# Side-chain replacements in an antibody against mouse interleukin-15

An antibody approaching this site on mouse interleukin-15 must satisfy two kinds of surface at once. Helices present hydrophobic side chains mixed with polar ones, while the neighbouring loops are rich in glutamates, which are costly to bury without a compensating charge or hydrogen bond.

Target sequence: NWIDVRYDLEKIESLIQSIHIDTTLYTDSDFHPSCKVTAMNCFLLELQVILHEYSNMTLNETVRNVLYLANSTLSSNKNVAESGCKECEELEEKTFTEFLQSFIRIVQMFINTS

Starting antibody Fv: VH: EVQLVESGGGLVQPGGSLRLSCAASGFTFSSSRMNWVRQAPGKGLEWVSWIYRSGSRKYYADSVKGRFTISRDNAKNSLSLQMNSLRDEDTAVYYCARSRGSFSSNSLDVWGQGTTVTVSS VL: DIQMTQSPSSVSASVGDRVTITCRASQGIFNFIAWYQQKPGKAPKFLIYANSILESGVPSRFSGSGSGTDFTLTISSLQPEDFATYYCLQNVNLLFTFGGGTKVEIK

Predicted complex (target, then binder):
């Protein structure tokens, strides 16, 4: 569920205070509610970059949990088709800290609307 | 109707170079992440490389890193693999494959028929 | 890197048999596993994603199960068109890794 996803994202925020992350990620800071599933997919796809680029075991384990929990929760909402939404690569690249902050905001929106 | 067609394979000596191409049709190429996967004679499948929709990010298997370069031309609906410093173990059928754009179904869902590269001394 | 160990390397079976193929990942991959079927001289065909979800048009005799590091593809009643080589694929970290393959042969 989205509450567990938020908990894990906050754990990642805490972890990166001691792990230096230079990676910038495409980040939707201004997502429209009509594109919330598209935006969430972009956050999940971009988060996978961290698994490619870093080998910290606790970070990677937590990132994999986020990906699993979010994917499982989205799949229960089935095949929502959204149109007129930005491609992930059209989004501005932000620092990982800024990316996480935006990610937590969209998760909170999903929590508030369920 | 969705099709991927590879070309550019052939016989090359070790240390040589080849450039493979993949022509895409029947879908919005610029919205798809694209891959190369190879299969040596009588062997299993080995993922080679992956490229983001815009070409902004590229990833490689360790066995080819530094020698192979993936690229795409979204205006021409084409994917390319530049292969340099070829070795005997690079002998394989090379497949072009599409990744789905959705995280929930992120897998190699469409494949071409392959093009054969033979590296022989 | 995540290694995928697939077993058995081959199995001889008859039409109607239940066939079970396993893949073990070197570390947890949750449900980020897919399965492919490949016939000689052909490109692989996409069967299953997210461990257990069948691709459109795939017969219901195919099923995927498992969790964590241990995964299974099952063909509940083998048909003549199912004689092929099967591969698992992990996709948790975008460095896709295939298993070694399992050849299902006619007995």
């Amino acid at each position: 569920n989205w509450i567990d996803v938020r908990y894990d994202l906050e754990k990642i925020e805490s972890l990166i205070q001691s792990i230096h992350i230079d990676t910038t990620l495409y980040t939707d800071s201004d997502f429209h509610p009509s594109c919330k599933v598209t935006a969430m997919n972009c956050f999940l796809l971009e988060l996978q970059v961290i698994l490619h680029e870093y080998s910290n075991m606790t970070l990677n384990e937590t990132v994999r949990n986020v990906l699993y929990l979010a994917n499982s929760t989205l799949s229960s909402n089935k095949n929502v088709a959204e149109s007129g939404c930005k491609e992930c690569e059209e989004l501005e690249e932000k620092t990982f800290t800024e990316f996480l902050q935006s990610f937590i905001r969209i998760v909170q929106m999903f929590i508030n609307t369920s | 109707e969705v099709q991927l067609v590879e070309s550019g394979g052939g016989l090359v000596q070790p240390g040589g170079s080849l450039r493979l191409s993949c022509a895409a049709s029947g879908f919005t190429f610029s919205s798809s992440r694209m891959n190369w996967v190879r299969q040596a004679p009588g062997k299993g499948l080995e993922w080679v490389s992956w490229i983001y929709r815009s070409g902004s990010r590229k990833y490689y298997a360790d066995s080819v890193k530094g020698r192979f370069t993936i690229s795409r031309d979204n205006a021409k609906n084409s994917l390319s693999l530049q292969m340099n410093s070829l070795r005997d173990e690079d002998t394989a059928v090379y497949y072009c494959a599409r990744s789905r754009g959705s995280f929930s179904s992120n897998s190699l869902d469409v494949w071409g028929q392959g093009t054969t590269v033979t590296v022989s001394s | 890197d995540i290694q995928m160990t697939q077993s058995p390397s081959s199995v001889s079976a008859s039409v109607g048999d239940r066939v079970t193929i396993t893949c073990r990942a070197s570390q947890g991959i949750f449900n980020f596993i897919a399965w492919y079927q490949q016939k000689p001289g052909k490109a692989p065909k996409f069967l299953i994603y997210a461990n257990s979800i069948l691709e459109s048009g795939v017969p219901s005799r195919f099923s995927g199960s498992g969790s964590g590091t241990d995964f299974t593809l099952t063909i509940s009643s083998l048909q003549p068109e199912d004689f092929a080589t099967y591969y698992c694929l992990q996709n948790v970290n975008l460095l896709f890794t295939f298993g070694g393959g399992t050849k299902v042969e006619i007995k």

Numbering is sequential along each chain. The prefixes H: and L: mark the antibody's heavy and light chains, and unprefixed residues belong to the target. All structures and outcomes here are computed predictions, unverified by measurement.

Initially, CDR-H2 faces the glutamates, H:Phe103 of CDR-H3 lies against the helices, and the light chain meets residues from Gln48 to Tyr68. Each variant is made from, and compared with, the working design, the best obtained so far.

## 1. H:Arg53→Ala and L:Phe32→Tyr

Against the target, this variant is predicted to perform on par with the working design. H:Arg53 originally forms salt bridges with Glu87 and Glu89, and L:Phe32 touches Leu67. The variant cannot be placed reliably, so contacts do not explain why losing the charge is tolerated. Neither replacement is kept.

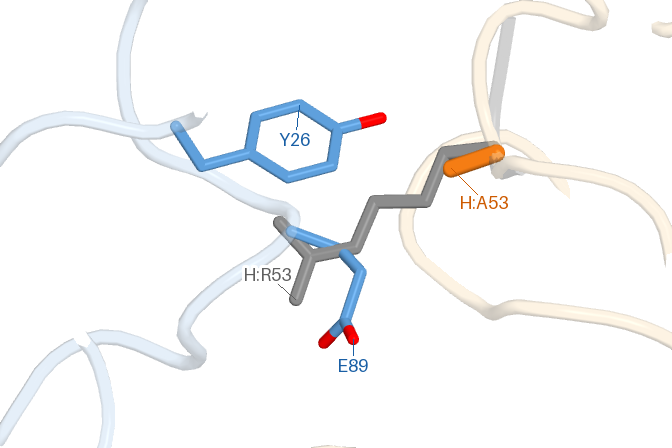
H:Arg53→Ala near Tyr26 and Glu89, with the old binder overlaid on the new pose, the old side chain gray, the new orange and target residues blue. Throughout, dashed lines are the polar contacts of just the one model drawn; a bond that most other predictions lack is treated as absent in the text.

## 2. L:Val92→Tyr

Modelling suggests that L:Val92→Tyr loosens binding. This CDR-L3 valine only grazes Gln48, Leu51, Arg64 and Leu67. A large ring may be hard to accommodate in the starting arrangement, but no dependable pose confirms this. Valine stays.

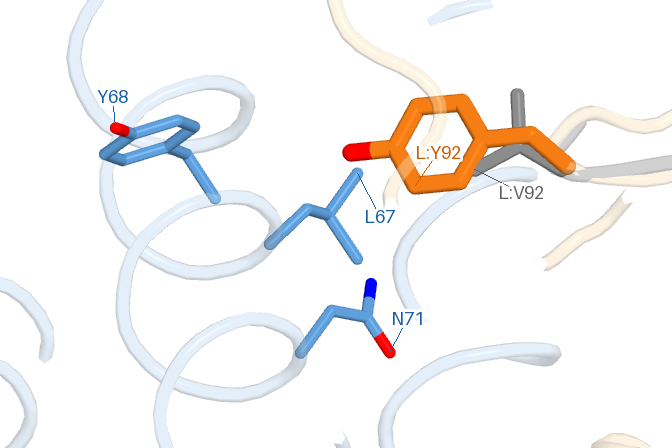
L:Val92→Tyr in overlay, with Leu67, Tyr68 and Asn71.

## 3. H:Arg53→Ala and L:Phe30→Leu

Predicted affinity for this variant goes down, and it is set aside. It removes the arginine's charge together with a CDR-L1 ring that rests against Arg64 and Tyr68. Disturbing both regions may be too costly, although the new pose is uncertain and neither replacement can be blamed alone.

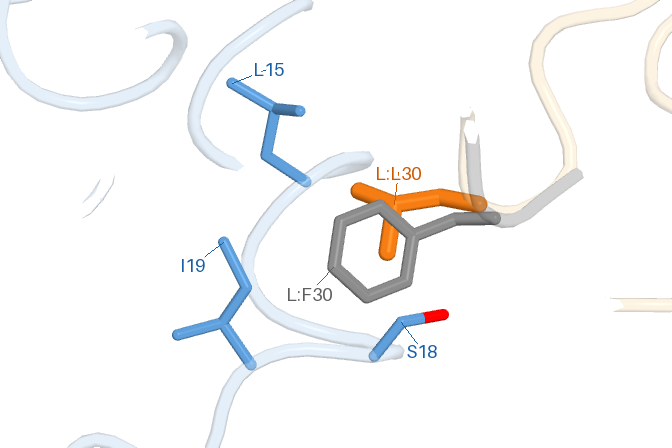
L:Phe30→Leu in overlay, with Leu15, Ser18 and Ile19.

## 4. H:Phe103→Gly

With H:Phe103→Gly, the antibody is expected to be a looser partner. The phenylalanine lies across Leu44, Leu45, Gln48, Leu67 and Asn71. Glycine probably sacrifices this hydrophobic burial and makes the loop more flexible, though its complex is not modelled with confidence. Phenylalanine is retained.

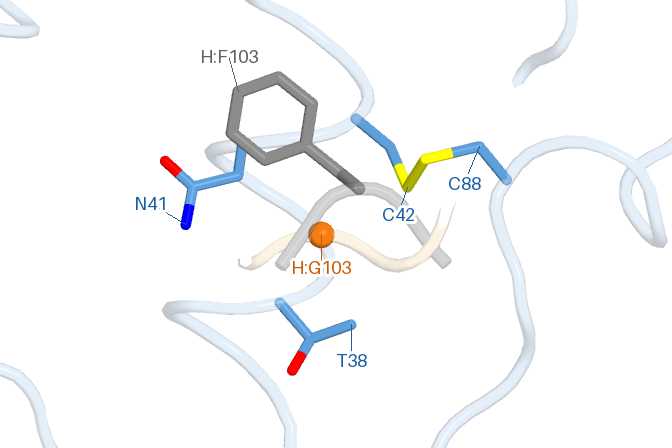
H:Phe103→Gly in overlay, with Thr38, Asn41, Cys42 and Cys88.

## 5. H:Ser54→Asp

Set against the working design, H:Ser54→Asp gives much the same predicted binding. The CDR-H2 serine touches Glu89, whereas the aspartate, in a different pose, lies near the like charge of Asp22. That unfavourable pairing does not explain the neutral outcome. Serine stays.

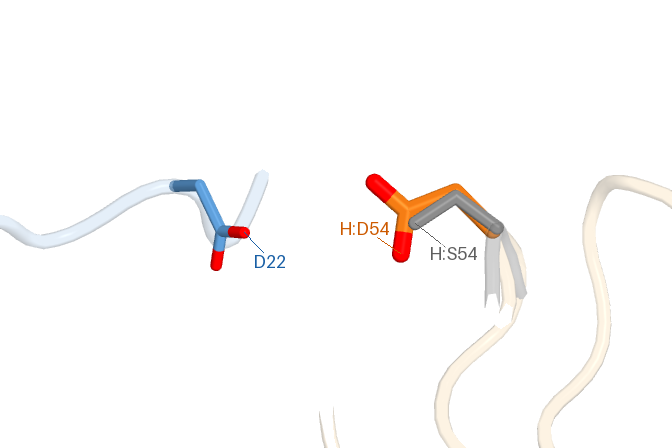
H:Ser54→Asp in overlay, with Asp22.

## 6. H:Ser102→Leu, L:Phe30→Val, L:Asn31→Arg and L:Leu94→Asn

This variant is predicted to perform worse than the working design. Beforehand, H:Ser102 only brushes Asn41, as L:Asn31 does Tyr68 and Asn71. Firmer contacts join L:Phe30 to Arg64 and Tyr68, and L:Leu94 to Gln48 and His52. Losing hydrophobic surface at these two positions is a plausible cause, but four replacements and an unreliable pose prevent attribution. None is kept.

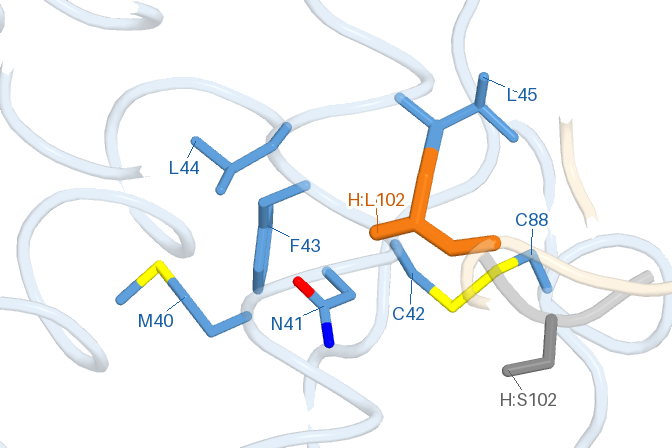
H:Ser102→Leu in overlay, with Met40 through Leu45 and Cys88.

## 7. H:Tyr52→Arg and H:Arg53→Ala

The modelled complex suggests that this pair tightens binding. H:Tyr52 contacts Tyr26 and Glu89 and hydrogen-bonds to Glu46. Arginine preserves the Tyr26 contact, forms salt bridges with Glu46 and Glu93, and bonds to the Thr24 backbone. H:Ala53 gives up the bridges to Glu87 and Glu89 but keeps the packing and backbone hydrogen bond with Glu89.

Nearby, H:Ser54 and H:Ser56 gain hydrogen bonds to Glu93, while H:Arg57 relinquishes Thr24 and Glu46. Positive charge appears better placed at position 52, although neither replacement is tested alone. Both enter the working design.

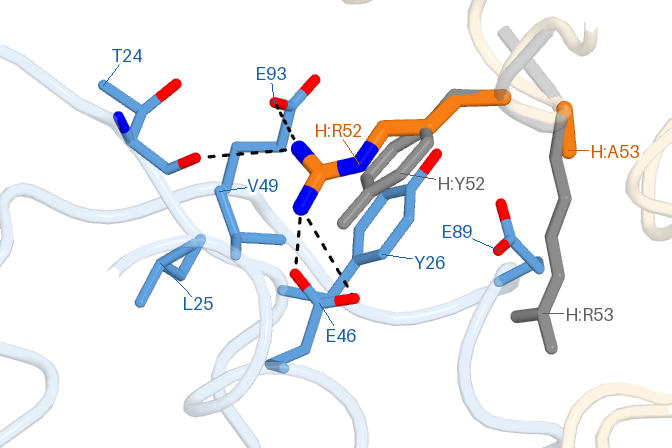
H:Tyr52→Arg and H:Arg53→Ala in overlay, with Thr24, Tyr26, Glu46, Glu89 and Glu93.

## 8. H:Tyr59→Asn and L:Leu94→Phe

Predicted affinity for this variant stays about the same. The shorter H:Asn59 loses the tyrosine's packing and hydrogen bond with Glu53, but remains against His52 and bonds to it. L:Phe94 adds Leu45 to the leucine's contacts with Gln48 and Val49. Gains and losses may cancel, and the pair is not adopted.

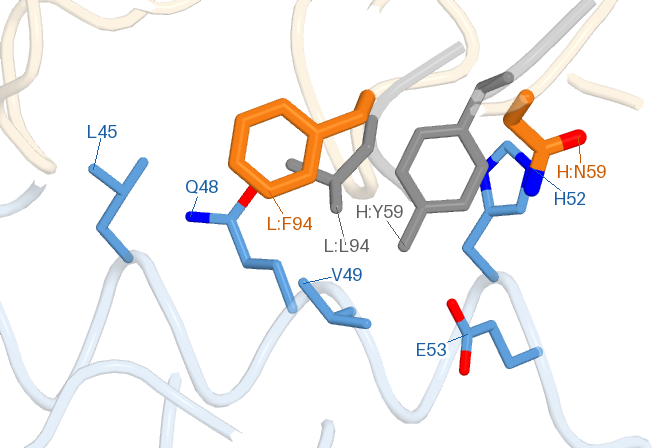
L:Leu94→Phe and H:Tyr59→Asn with Leu45, Gln48, Val49, His52 and Glu53.

## 9. H:Ser32→Tyr and H:Ser105→Leu

With these replacements, the antibody is expected to be a far tighter partner. Neither serine contacts the target steadily. H:Tyr32 now reaches from CDR-H1 to Glu87, while H:Leu105 in CDR-H3 lightly touches Asn41 and Leu45.

The surroundings also change: H:Ser31 meets Glu90, H:Ser102 engages Thr38, and H:Phe103 leaves Asn41, Leu44 and Leu45. The large gain may reflect a broader interface and a reseated CDR-H3, since the new side chains' own contacts are modest. Both replacements are carried forward, their separate contributions unknown.

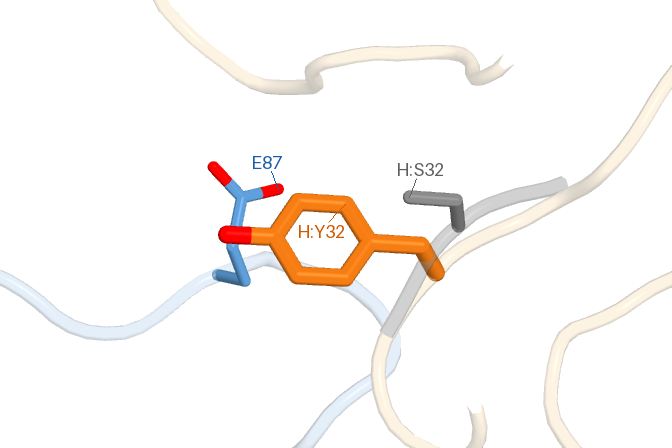
H:Ser32→Tyr with Glu87.

## 10. H:Phe103→Leu and L:Leu94→Val

Compared with the working design, this variant has inferior predicted binding. H:Phe103 now spans Val37, Thr38, Val80, Ala81 and Glu82, of which leucine retains only Val37. L:Val94 preserves contact with Gln48, Val49 and His52. Although H:Ser102 gains backbone hydrogen bonds, H:Ser31 and H:Tyr32 lose their glutamate contacts. The missing ring is the likelier cause, but is not isolated. Both replacements are discarded.

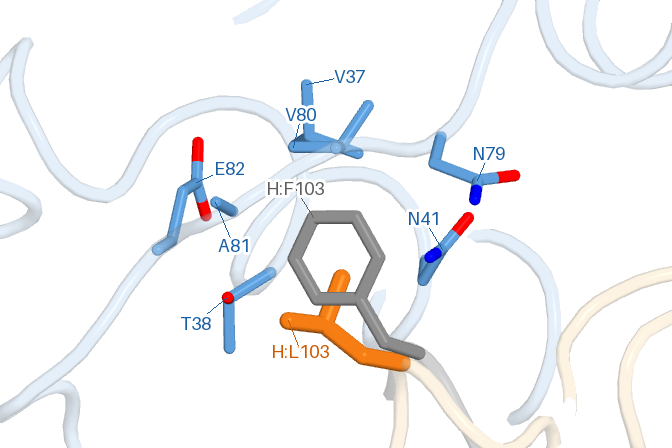
H:Phe103→Leu with Val37, Thr38, Asn41 and Asn79 through Glu82.

## 11. H:Ser54→Asn, H:Ser102→Gly, L:Ser52→Asp and L:Val92→Tyr

This variant is predicted to outperform the working design, and all four replacements are kept. H:Asn54 maintains the hydrogen bonds to Tyr26 and Glu93 and adds packing against Tyr26. H:Gly102 exchanges the serine's Thr38 contacts for a backbone bond to Asn41, against which H:Leu105 also settles.

In CDR-L2, neither L:Ser52 nor L:Asp52 makes a steady contact. L:Tyr92, like the valine, bonds to Gln48 through its backbone. Since this tyrosine is unfavourable alone in variant 2, either the altered interface accommodates it or its companions outweigh its cost.

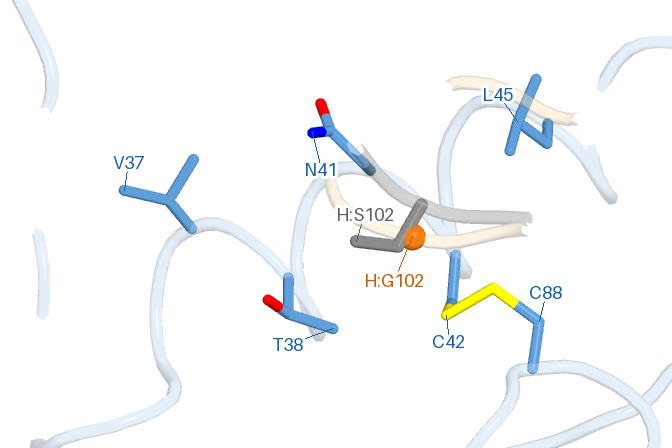
H:Ser102→Gly with Val37, Thr38, Asn41, Cys42, Leu45 and Cys88.

## 12. L:Phe30→Leu

The modelled complex suggests that L:Phe30→Leu tightens binding slightly. Leucine keeps Tyr68 and Asn71 and trades Ser72 for Leu67, plausibly a better hydrophobic match. L:Asn31 gains a hydrogen bond to Asn71, and H:Leu105 and H:Asn106 close onto Leu45, although H:Gly102 loses its bond to Asn41. The replacement is adopted. Its presence in the weaker variant 3 suggests that the rest of the interface matters to the result.

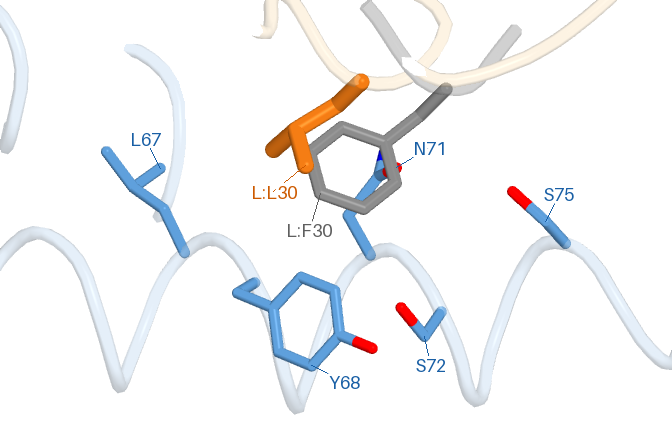
L:Phe30→Leu with Leu67, Tyr68, Asn71, Ser72 and Ser75.

## 13. H:Asn106→Tyr and L:Asn91→Thr

Predicted affinity for this pair is essentially unchanged. H:Tyr106 keeps the Leu45 contact and adds packing and a hydrogen bond with Glu89, while L:Thr91 preserves a backbone bond to Gln48. However, H:Arg52 loses its bond to Thr24 and H:Asn54 its backbone bond to Tyr26, perhaps offsetting the gain. Neither replacement is kept.

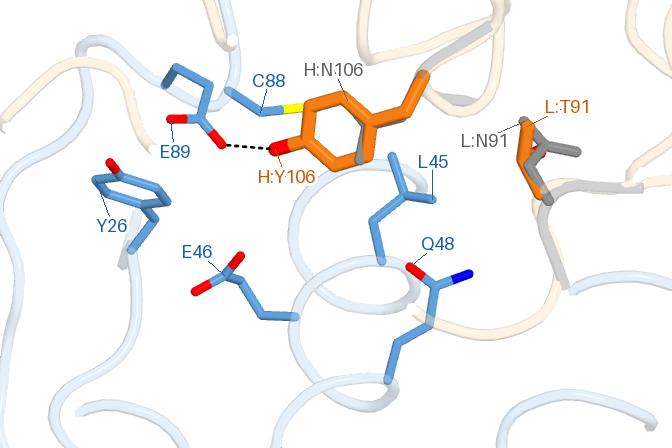
H:Asn106→Tyr and L:Asn91→Thr with Tyr26, Leu45, Gln48 and Glu89.

## 14. H:Phe103→Tyr

With H:Phe103→Tyr, the antibody is expected to be a roughly equivalent partner. The ring still meets Val37 and Glu82, adding contact with Ala81 and a hydrogen bond to the Val80 backbone. That bond may merely repay the cost of removing water from the hydroxyl. Phenylalanine stays.

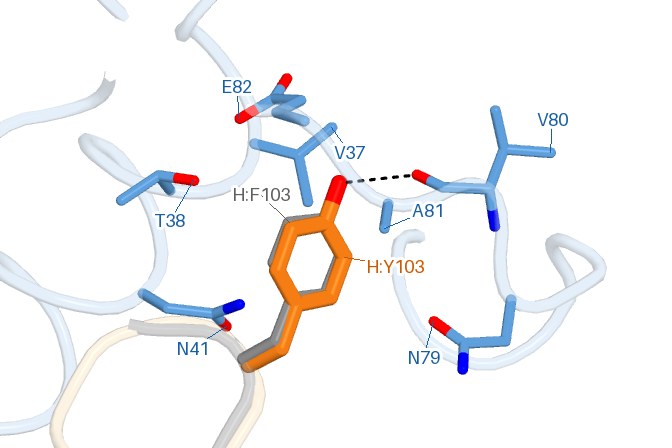
H:Phe103→Tyr with Val37, Thr38, Asn41 and Asn79 through Glu82.

## What the target asks of a binder

The best design overall is variant 12, which accumulates the replacements of variants 7, 9, 11 and 12. Its interface is modelled with confidence, and its predicted binding is far better than that of the starting antibody.

Final sequence: VH: EVQLVESGGGLVQPGGSLRLSCAASGFTFSSYRMNWVRQAPGKGLEWVSWIRANGSRKYYADSVKGRFTISRDNAKNSLSLQMNSLRDEDTAVYYCARSRGGFSLNSLDVWGQGTTVTVSS VL: DIQMTQSPSSVSASVGDRVTITCRASQGILNFIAWYQQKPGKAPKFLIYANDILESGVPSRFSGSGSGTDFTLTISSLQPEDFATYYCLQNYNLLFTFGGGTKVEIK

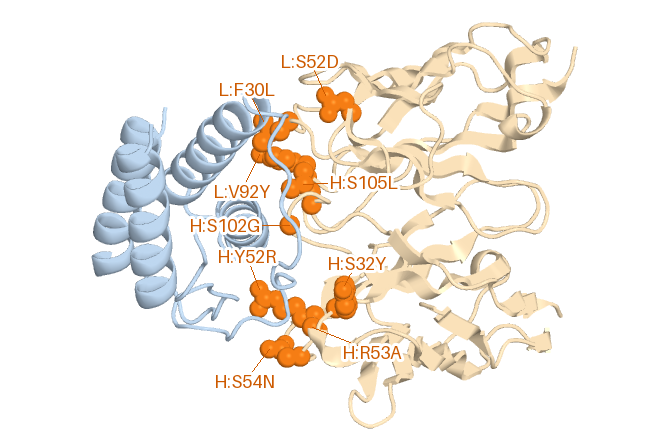
The final complex, with the target pale blue, the antibody pale orange and side chains differing from the start as orange spheres.

At the acidic surface, the predictions favour well-placed arginines: H:Arg52 against Glu46 and Glu93, H:Arg33 against Glu89, and H:Arg57 against Glu53. Neutral hydrogen-bonding residues, H:Asn54, H:Ser56 and H:Tyr59, support them, and a small H:Ala53 suffices alongside H:Arg52.

For packing, they favour the larger H:Tyr32 and H:Leu105 as a pair, reaching Glu87 and the Asn41–Leu45 patch, and an aromatic ring at H:103 beside Val37 and Glu82. On the light chain, hydrophobic L:Leu30, L:Leu94 and L:Leu95 cover the helices, L:Asn31 bonds to Asn71 and Ser75, and the backbone at L:91 and L:92 holds Gln48.

The predictions argue against removing the ring at H:103 and, less certainly, against stripping hydrophobic surface from L:30 and L:94 together. An extra hydrogen bond does not by itself ensure better predicted binding, and a replacement rejected in one setting merits another look once the interface has shifted.